The target is a DUF1573 domain-containing protein from Alistipes indistinctus.

Target sequence: MKRLSLILLLLFAAWGGLRAQPALTLLQKGYDLGSIPEDGGTVSRVYTFRNSGNAPLVVVRAETSCTCTKADISKKPVMPGQEGTVTVTYNPRRQHGAFNKAISIYTNVPGARYVVTLRGEVTVR

Starting nanobody, numbered sequentially along the chain: DVQLVESGGGLVQPGGSLRLSCAASESISNILLLAWYRQGPGEQRELVAVIDNAGYASYADSVKGRFTISRDNAKNMVYLLMSNLRPEDTAVYYCNRFFAEPWGQGTQVTVSS

Co-folded model of the target and the binder:
Amino acid sequence: MKRLSLILLLLFAAWGGLRAQPALTLLQKGYDLGSIPEDGGTVSRVYTFRNSGNAPLVVVRAETSCTCTKADISKKPVMPGQEGTVTVTYNPRRQHGAFNKAISIYTNVPGARYVVTLRGEVTVR
Amino acid sequence: DVQLVESGGGLVQPGGSLRLSCAASESISNILLLAWYRQGPGEQRELVAVIDNAGYASYADSVKGRFTISRDNAKNMVYLLMSNLRPEDTAVYYCNRFFAEPWGQGTQVTVSS
Repeated sequence: MKRLSLILLLLFAAWGGLRAQPALTLLQKGYDLGSIPEDGGTVSRVYTFRNSGNAPLVVVRAETSCTCTKADISKKPVMPGQEGTVTVTYNPRRQHGAFNKAISIYTNVPGARYVVTLRGEVTVR
Repeated sequence: DVQLVESGGGLVQPGGSLRLSCAASESISNILLLAWYRQGPGEQRELVAVIDNAGYASYADSVKGRFTISRDNAKNMVYLLMSNLRPEDTAVYYCNRFFAEPWGQGTQVTVSS
């Protein structure tokens, strides 16, 4: 029973390892900014990811839900086992109260979308 | 079908340099990622360098700082400039697009003292 299970595991791992596929593993999935002032200027957070696949990973675009949030992506292809970044910048001007923004990350990984979050509360002065 | 033909390999002393070439049968302008791979004796093929269609390049840690990938879309060529070669760089080198078969014949690089 143990030997049969090990053989099945090794076969699946070997077959999965034969495909040339990038894969994105997030090292940070979200940040909580706490309370930030409306007039305090923009705030940026860096989301690091690792290419956990065996082919180069390209972040094609990152989408945000409002103009208050921008996302800057790594330009270079990310080699297997290496890291890349998405930098999210939030502008609290003309905002108030609690927020929870989702940023959708699109890559050359077929059929996959990755989501990171940025949350906090804007305090009015 | 895009065919990719490697050339420029040879025998070189440790510390030497070589420039590999990869000629494409069709336009490469629309190919997002082009790469060099290598396969040493009894080893699996490994990714060495990749370049996108905007010219941004990335490298395996084992060759970073010594190898330079480039592409010339006008000539349908991909290049690998290899510097400060070591015996462990001995392999058959292949140029390819990602997720694409078949592989070319490759070009042999031998680094021997």

All structures and effects described here come from computation, and none has been measured experimentally.

The first candidate, with threonine in place of the binder's Asp52 in CDR2, is expected to enhance affinity. Aspartate only grazes the target's Lys75 and Pro77, whereas threonine rests against Pro77, although binder Val50 loses its contact with target Met79. A small, uncharged side chain probably suits the nonpolar proline ring better. The mutation is carried forward.

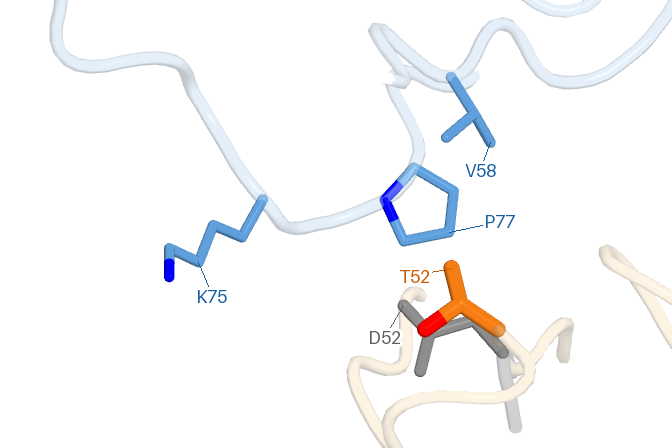
Threonine in place of Asp52, with the old side chain in gray, the new one in orange, and target Val58, Lys75 and Pro77 in blue. The close-ups each come from a single predicted structure, whose polar contacts are dashed; the text counts only contacts that most of the models share.

Leucine in place of the binder's Val50, also in CDR2, is expected to hurt greatly. Valine lies against the target's Pro56 and Pro77, but with leucine the complex cannot be modelled reliably. The longer side chain may not fit there, and valine stays.

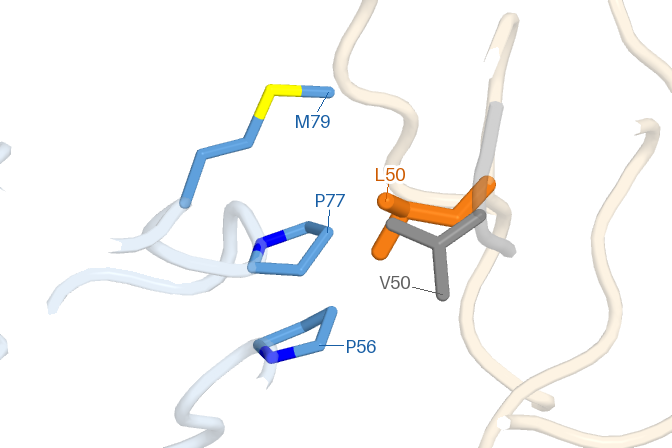
Leucine in place of Val50, with target Pro56, Pro77 and Met79.

A candidate with isoleucine in place of Ser58 and tryptophan in place of Tyr59, both in CDR2, is far inferior by the score. In the running best, Ser58 hydrogen-bonds to the backbone of target Pro77 and contacts Pro77 and Met79, while Tyr59 just reaches Met79. The candidate has no dependable binding geometry. Isoleucine's side chain cannot form that hydrogen bond, but the paired mutations leave the cause uncertain.

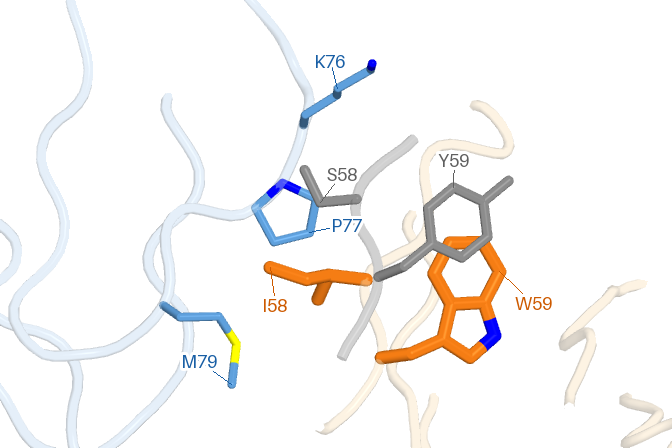
Isoleucine in place of Ser58 and tryptophan in place of Tyr59, with target Lys76, Pro77 and Met79.

Combining isoleucine in place of Leu32 (CDR1) with asparagine in place of Tyr56 (CDR2) is computed to be unfavorable. Leu32 touches the target's Val58, while isoleucine makes no consistent contact. Asparagine still meets target Lys75 and Lys76, but offers less nonpolar surface than tyrosine. Either mutation could be responsible, and neither is kept.

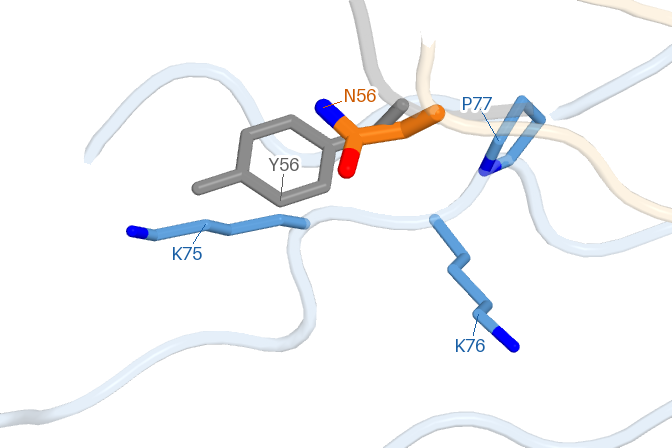
Asparagine in place of Tyr56, with target Lys75, Lys76 and Pro77.

With valine in place of Phe98 in CDR3, the next candidate is superior by the score. Phenylalanine contacts the target's Ala55 and Pro56, and valine retains only Pro56. The contacts alone do not explain the gain, though a compact hydrophobic group may fit more easily beside this loop. This candidate becomes the running best.

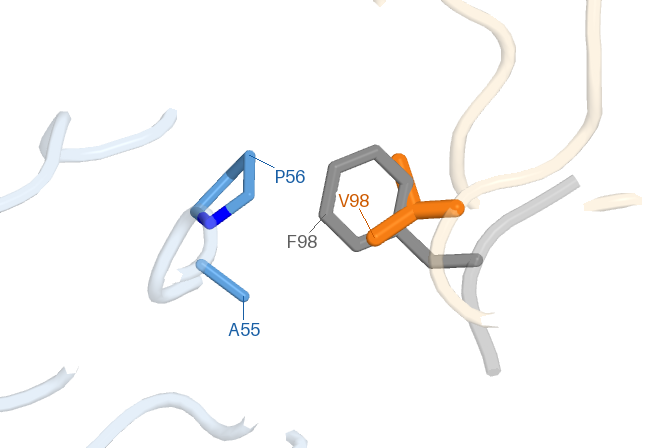
Valine in place of Phe98, with target Ala55 and Pro56.

Glutamate in place of Ala54 in CDR2 is computed to be neutral. Alanine has no lasting contact with the target, while glutamate forms a salt bridge with target Lys75. The cost of taking both charges partly out of water may offset their attraction. Alanine is retained.

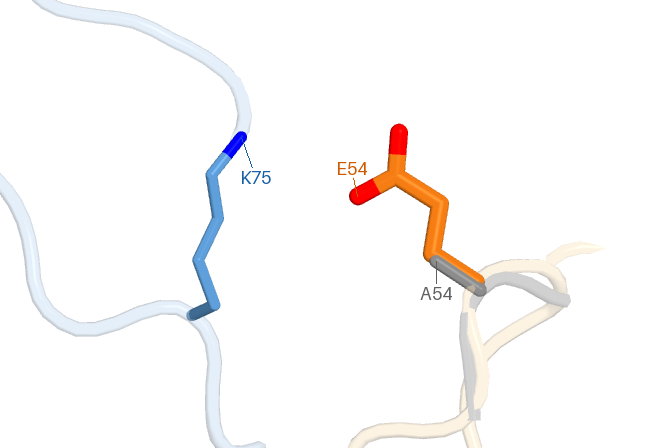
Glutamate in place of Ala54, with target Lys75.

Alanine in place of Ser29 in CDR1 is expected to leave affinity about the same. Neither residue engages the target consistently, so removing the hydroxyl appears to matter little. The running best stands.

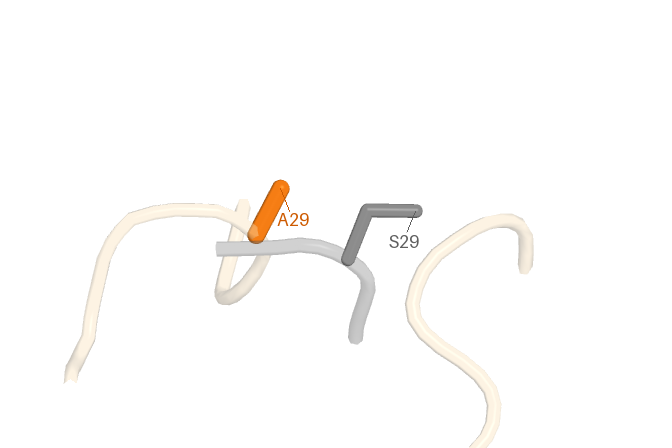
Alanine in place of Ser29, with no target residue near enough to be drawn.

The candidate carrying phenylalanine in place of Tyr56 and arginine in place of Tyr59 is about level by the score. Phenylalanine preserves the contacts with target Lys75 and Lys76, and arginine, like the tyrosine it replaces, only skims target Met79 and Gln82. The contacts are essentially unchanged, and the pair is not adopted.

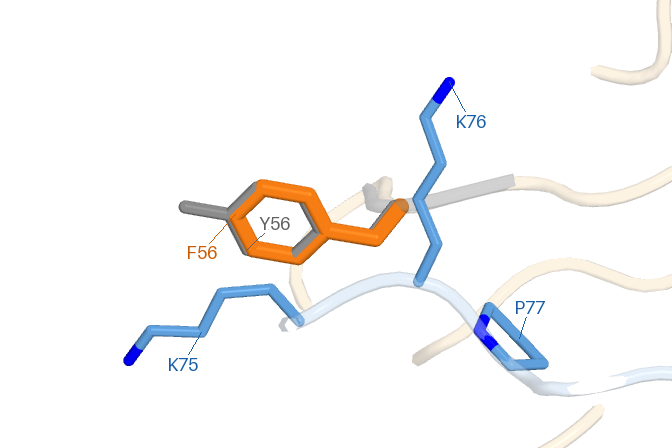
Phenylalanine in place of Tyr56, with target Lys75, Lys76 and Pro77.

Isoleucine in place of Tyr59, together with glycine in place of Phe99 in CDR3, is computed to be favorable. Isoleucine keeps a marginal contact with target Met79 and gives up the one with Gln82. Phe99 lies against the target's Ala20, Gln21, Pro22 and Ala55, whereas glycine only brushes Ala20. Fewer contacts do not account for the gain. Glycine may let CDR3 settle differently, but neither mutation can be credited alone. Both enter the running best.

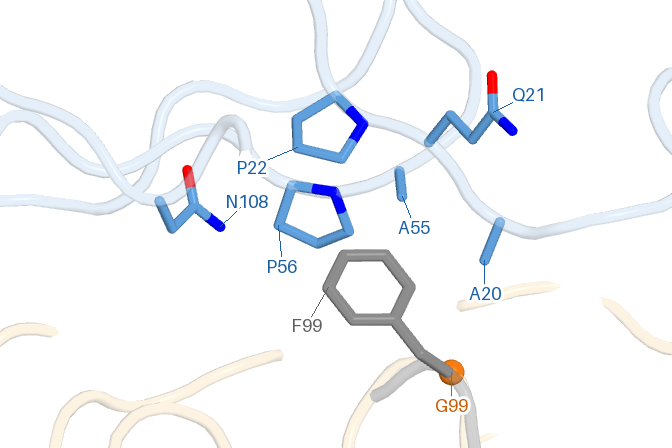
Glycine in place of Phe99, with target Ala20, Gln21, Pro22, Ala55, Pro56 and Asn108.

Leucine in place of the binder's Thr52 is expected to reduce affinity. It keeps the contact with target Pro77 and adds one with Val58. The extra reach brings no benefit, which suggests that space here is limited and a small residue fits better. Threonine stays.

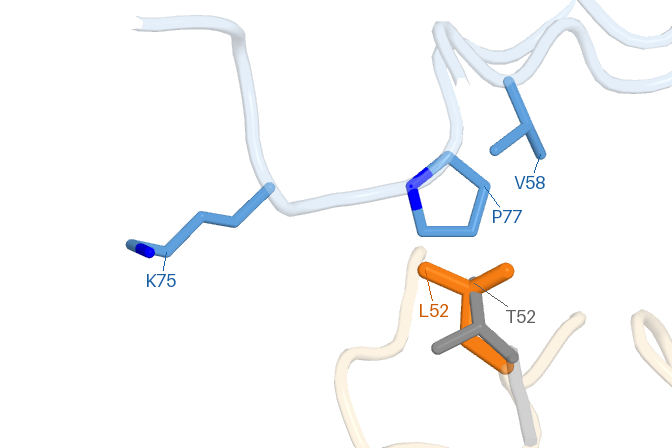
Leucine in place of Thr52, with target Val58, Lys75 and Pro77.

Methionine in place of Ala57 in CDR2 is expected neither to help nor to hurt. Both residues sit at the fringe of the target's Lys76 and Pro77, so the longer side chain probably points away from the interface. It is not kept.

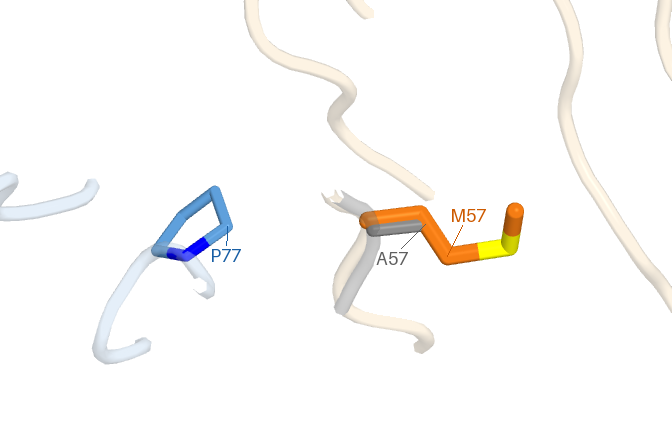
Methionine in place of Ala57, with target Pro77.

On its own, phenylalanine in place of Tyr56 is computed to make little difference. Either ring rests against target Lys75 and Lys76, presumably along the hydrocarbon part of their side chains. The tyrosine hydroxyl appears dispensable, and the running best is unchanged.

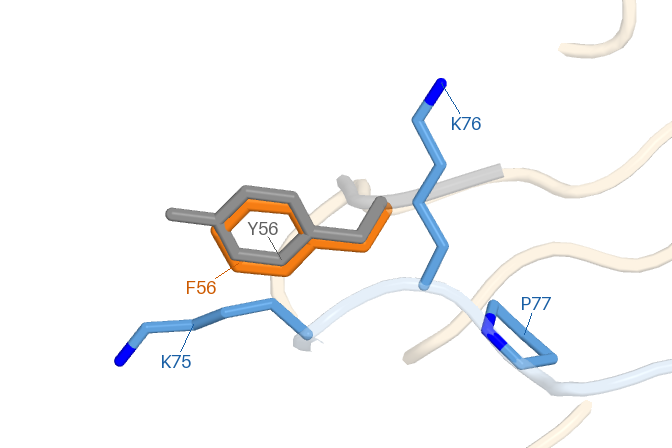
Phenylalanine in place of Tyr56, with target Lys75, Lys76 and Pro77.

Phenylalanine in place of Thr52, paired with threonine in place of Ala57, is computed to be strongly unfavorable. The ring reaches target Val58 and Lys75 as well as Pro77, while residue 57 remains marginal to Lys76 and Pro77. Binder Leu32 also gains contacts with target Val58 and Asn108, and binder Leu33 with Pro56. Crowding at position 52 would agree with the leucine result, although a contribution from Thr57 cannot be excluded. Both mutations are dropped.

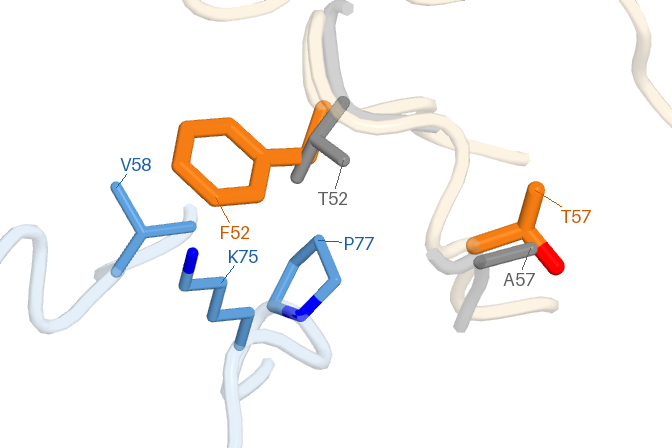
Phenylalanine in place of Thr52 and threonine in place of Ala57, with target Val58, Lys75 and Pro77.

Leucine in place of Tyr56 gives a candidate comparable to the running best by the score. It holds the same contacts with target Lys75 and Lys76, suggesting that a sizeable nonpolar side chain suffices without being aromatic. Tyrosine remains.

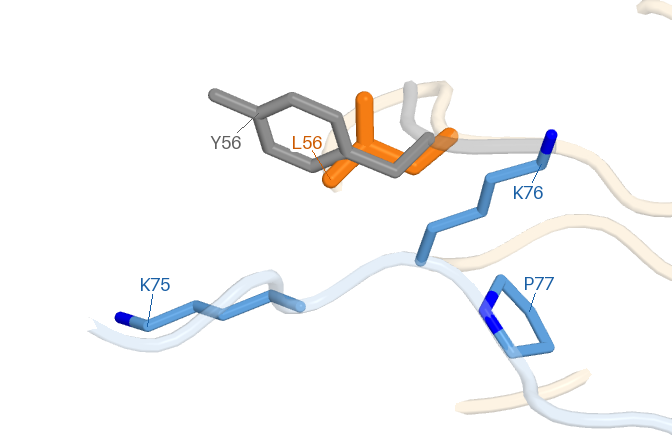
Leucine in place of Tyr56, with target Lys75, Lys76 and Pro77.

Phenylalanine in place of Leu33 in CDR1 is expected to hurt. Leucine sits against the target's Val58 and Pro77. Phenylalanine adds Pro56, and binder Val50 regains target Met79, but the rigid ring may displace a closer fit. Leucine is retained.

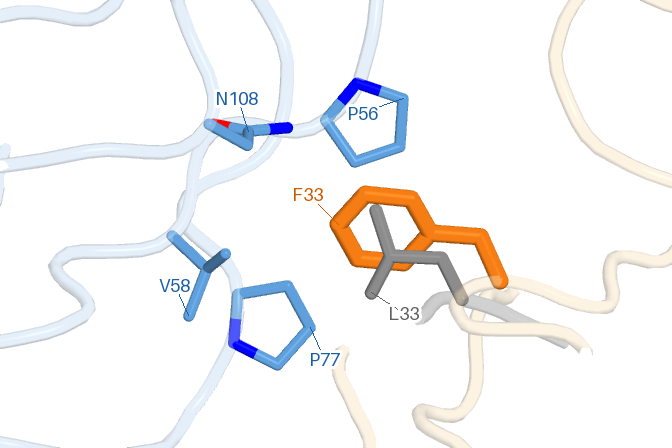
Phenylalanine in place of Leu33, with target Pro56, Val58, Pro77 and Asn108.

Leucine in place of the binder's Ser58 is expected to reduce affinity sharply. It still contacts target Pro77 and Met79, but the hydrogen bond to the Pro77 backbone is gone. Loss of that bond, perhaps compounded by added bulk, would also explain the earlier result with isoleucine at this position. Serine stays.

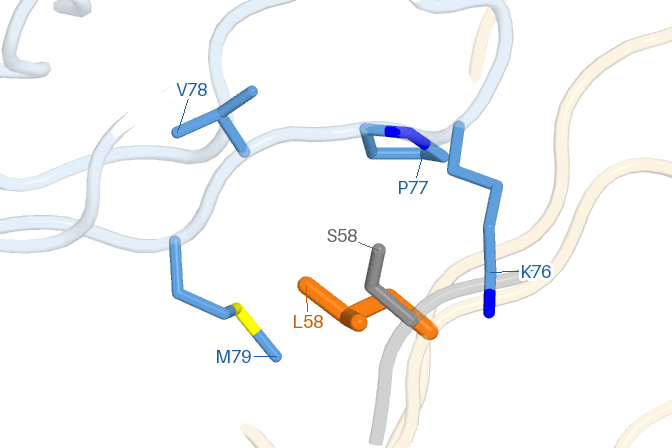
Leucine in place of Ser58, with target Lys76, Pro77, Val78 and Met79.

The best design overall carries threonine in place of Asp52, isoleucine in place of Tyr59, valine in place of Phe98 and glycine in place of Phe99. It is far superior to the starting nanobody by the score, and its interface is predicted with confidence.

Final sequence: DVQLVESGGGLVQPGGSLRLSCAASESISNILLLAWYRQGPGEQRELVAVITNAGYASIADSVKGRFTISRDNAKNMVYLLMSNLRPEDTAVYYCNRVGAEPWGQGTQVTVSS

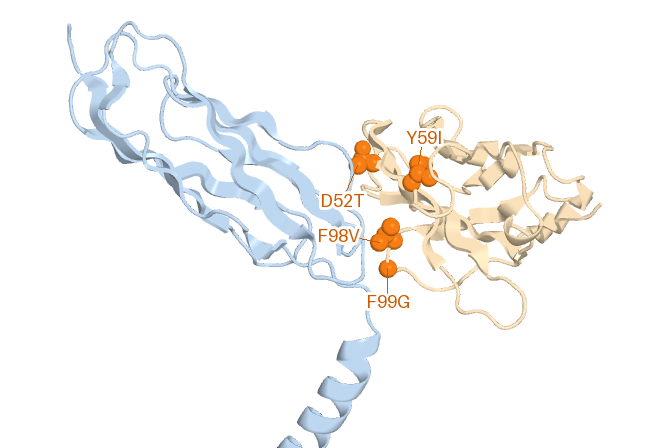
The whole final complex, with the target in pale blue, the binder in pale orange and the side chains that differ from the start as orange spheres.

Against this target, the predictions favor modestly sized side chains around a largely nonpolar loop surface formed by Pro56, Val58, Pro77 and Met79. On the binder, Leu33 covers target Val58 and Pro77, framework Leu47 covers Pro56 and Met79, Val50 meets both prolines, Thr52 rests on Pro77, and Val98 on Pro56. Binder Ser58 hydrogen-bonds to the Pro77 backbone, and framework Asp61 to target Gln82, although neither framework residue was varied. Beside target Lys75 and Lys76, binder position 56 accepts tyrosine, phenylalanine or leucine about equally.

The predictions disfavor larger residues at binder positions 33, 50 and 52, and loss of the small hydrogen-bonding side chain at 58. They prefer valine to phenylalanine at 98, and support Ile59 and Gly99 only as a pair. Extra contacts, even a salt bridge to target Lys75, do not by themselves improve predicted affinity.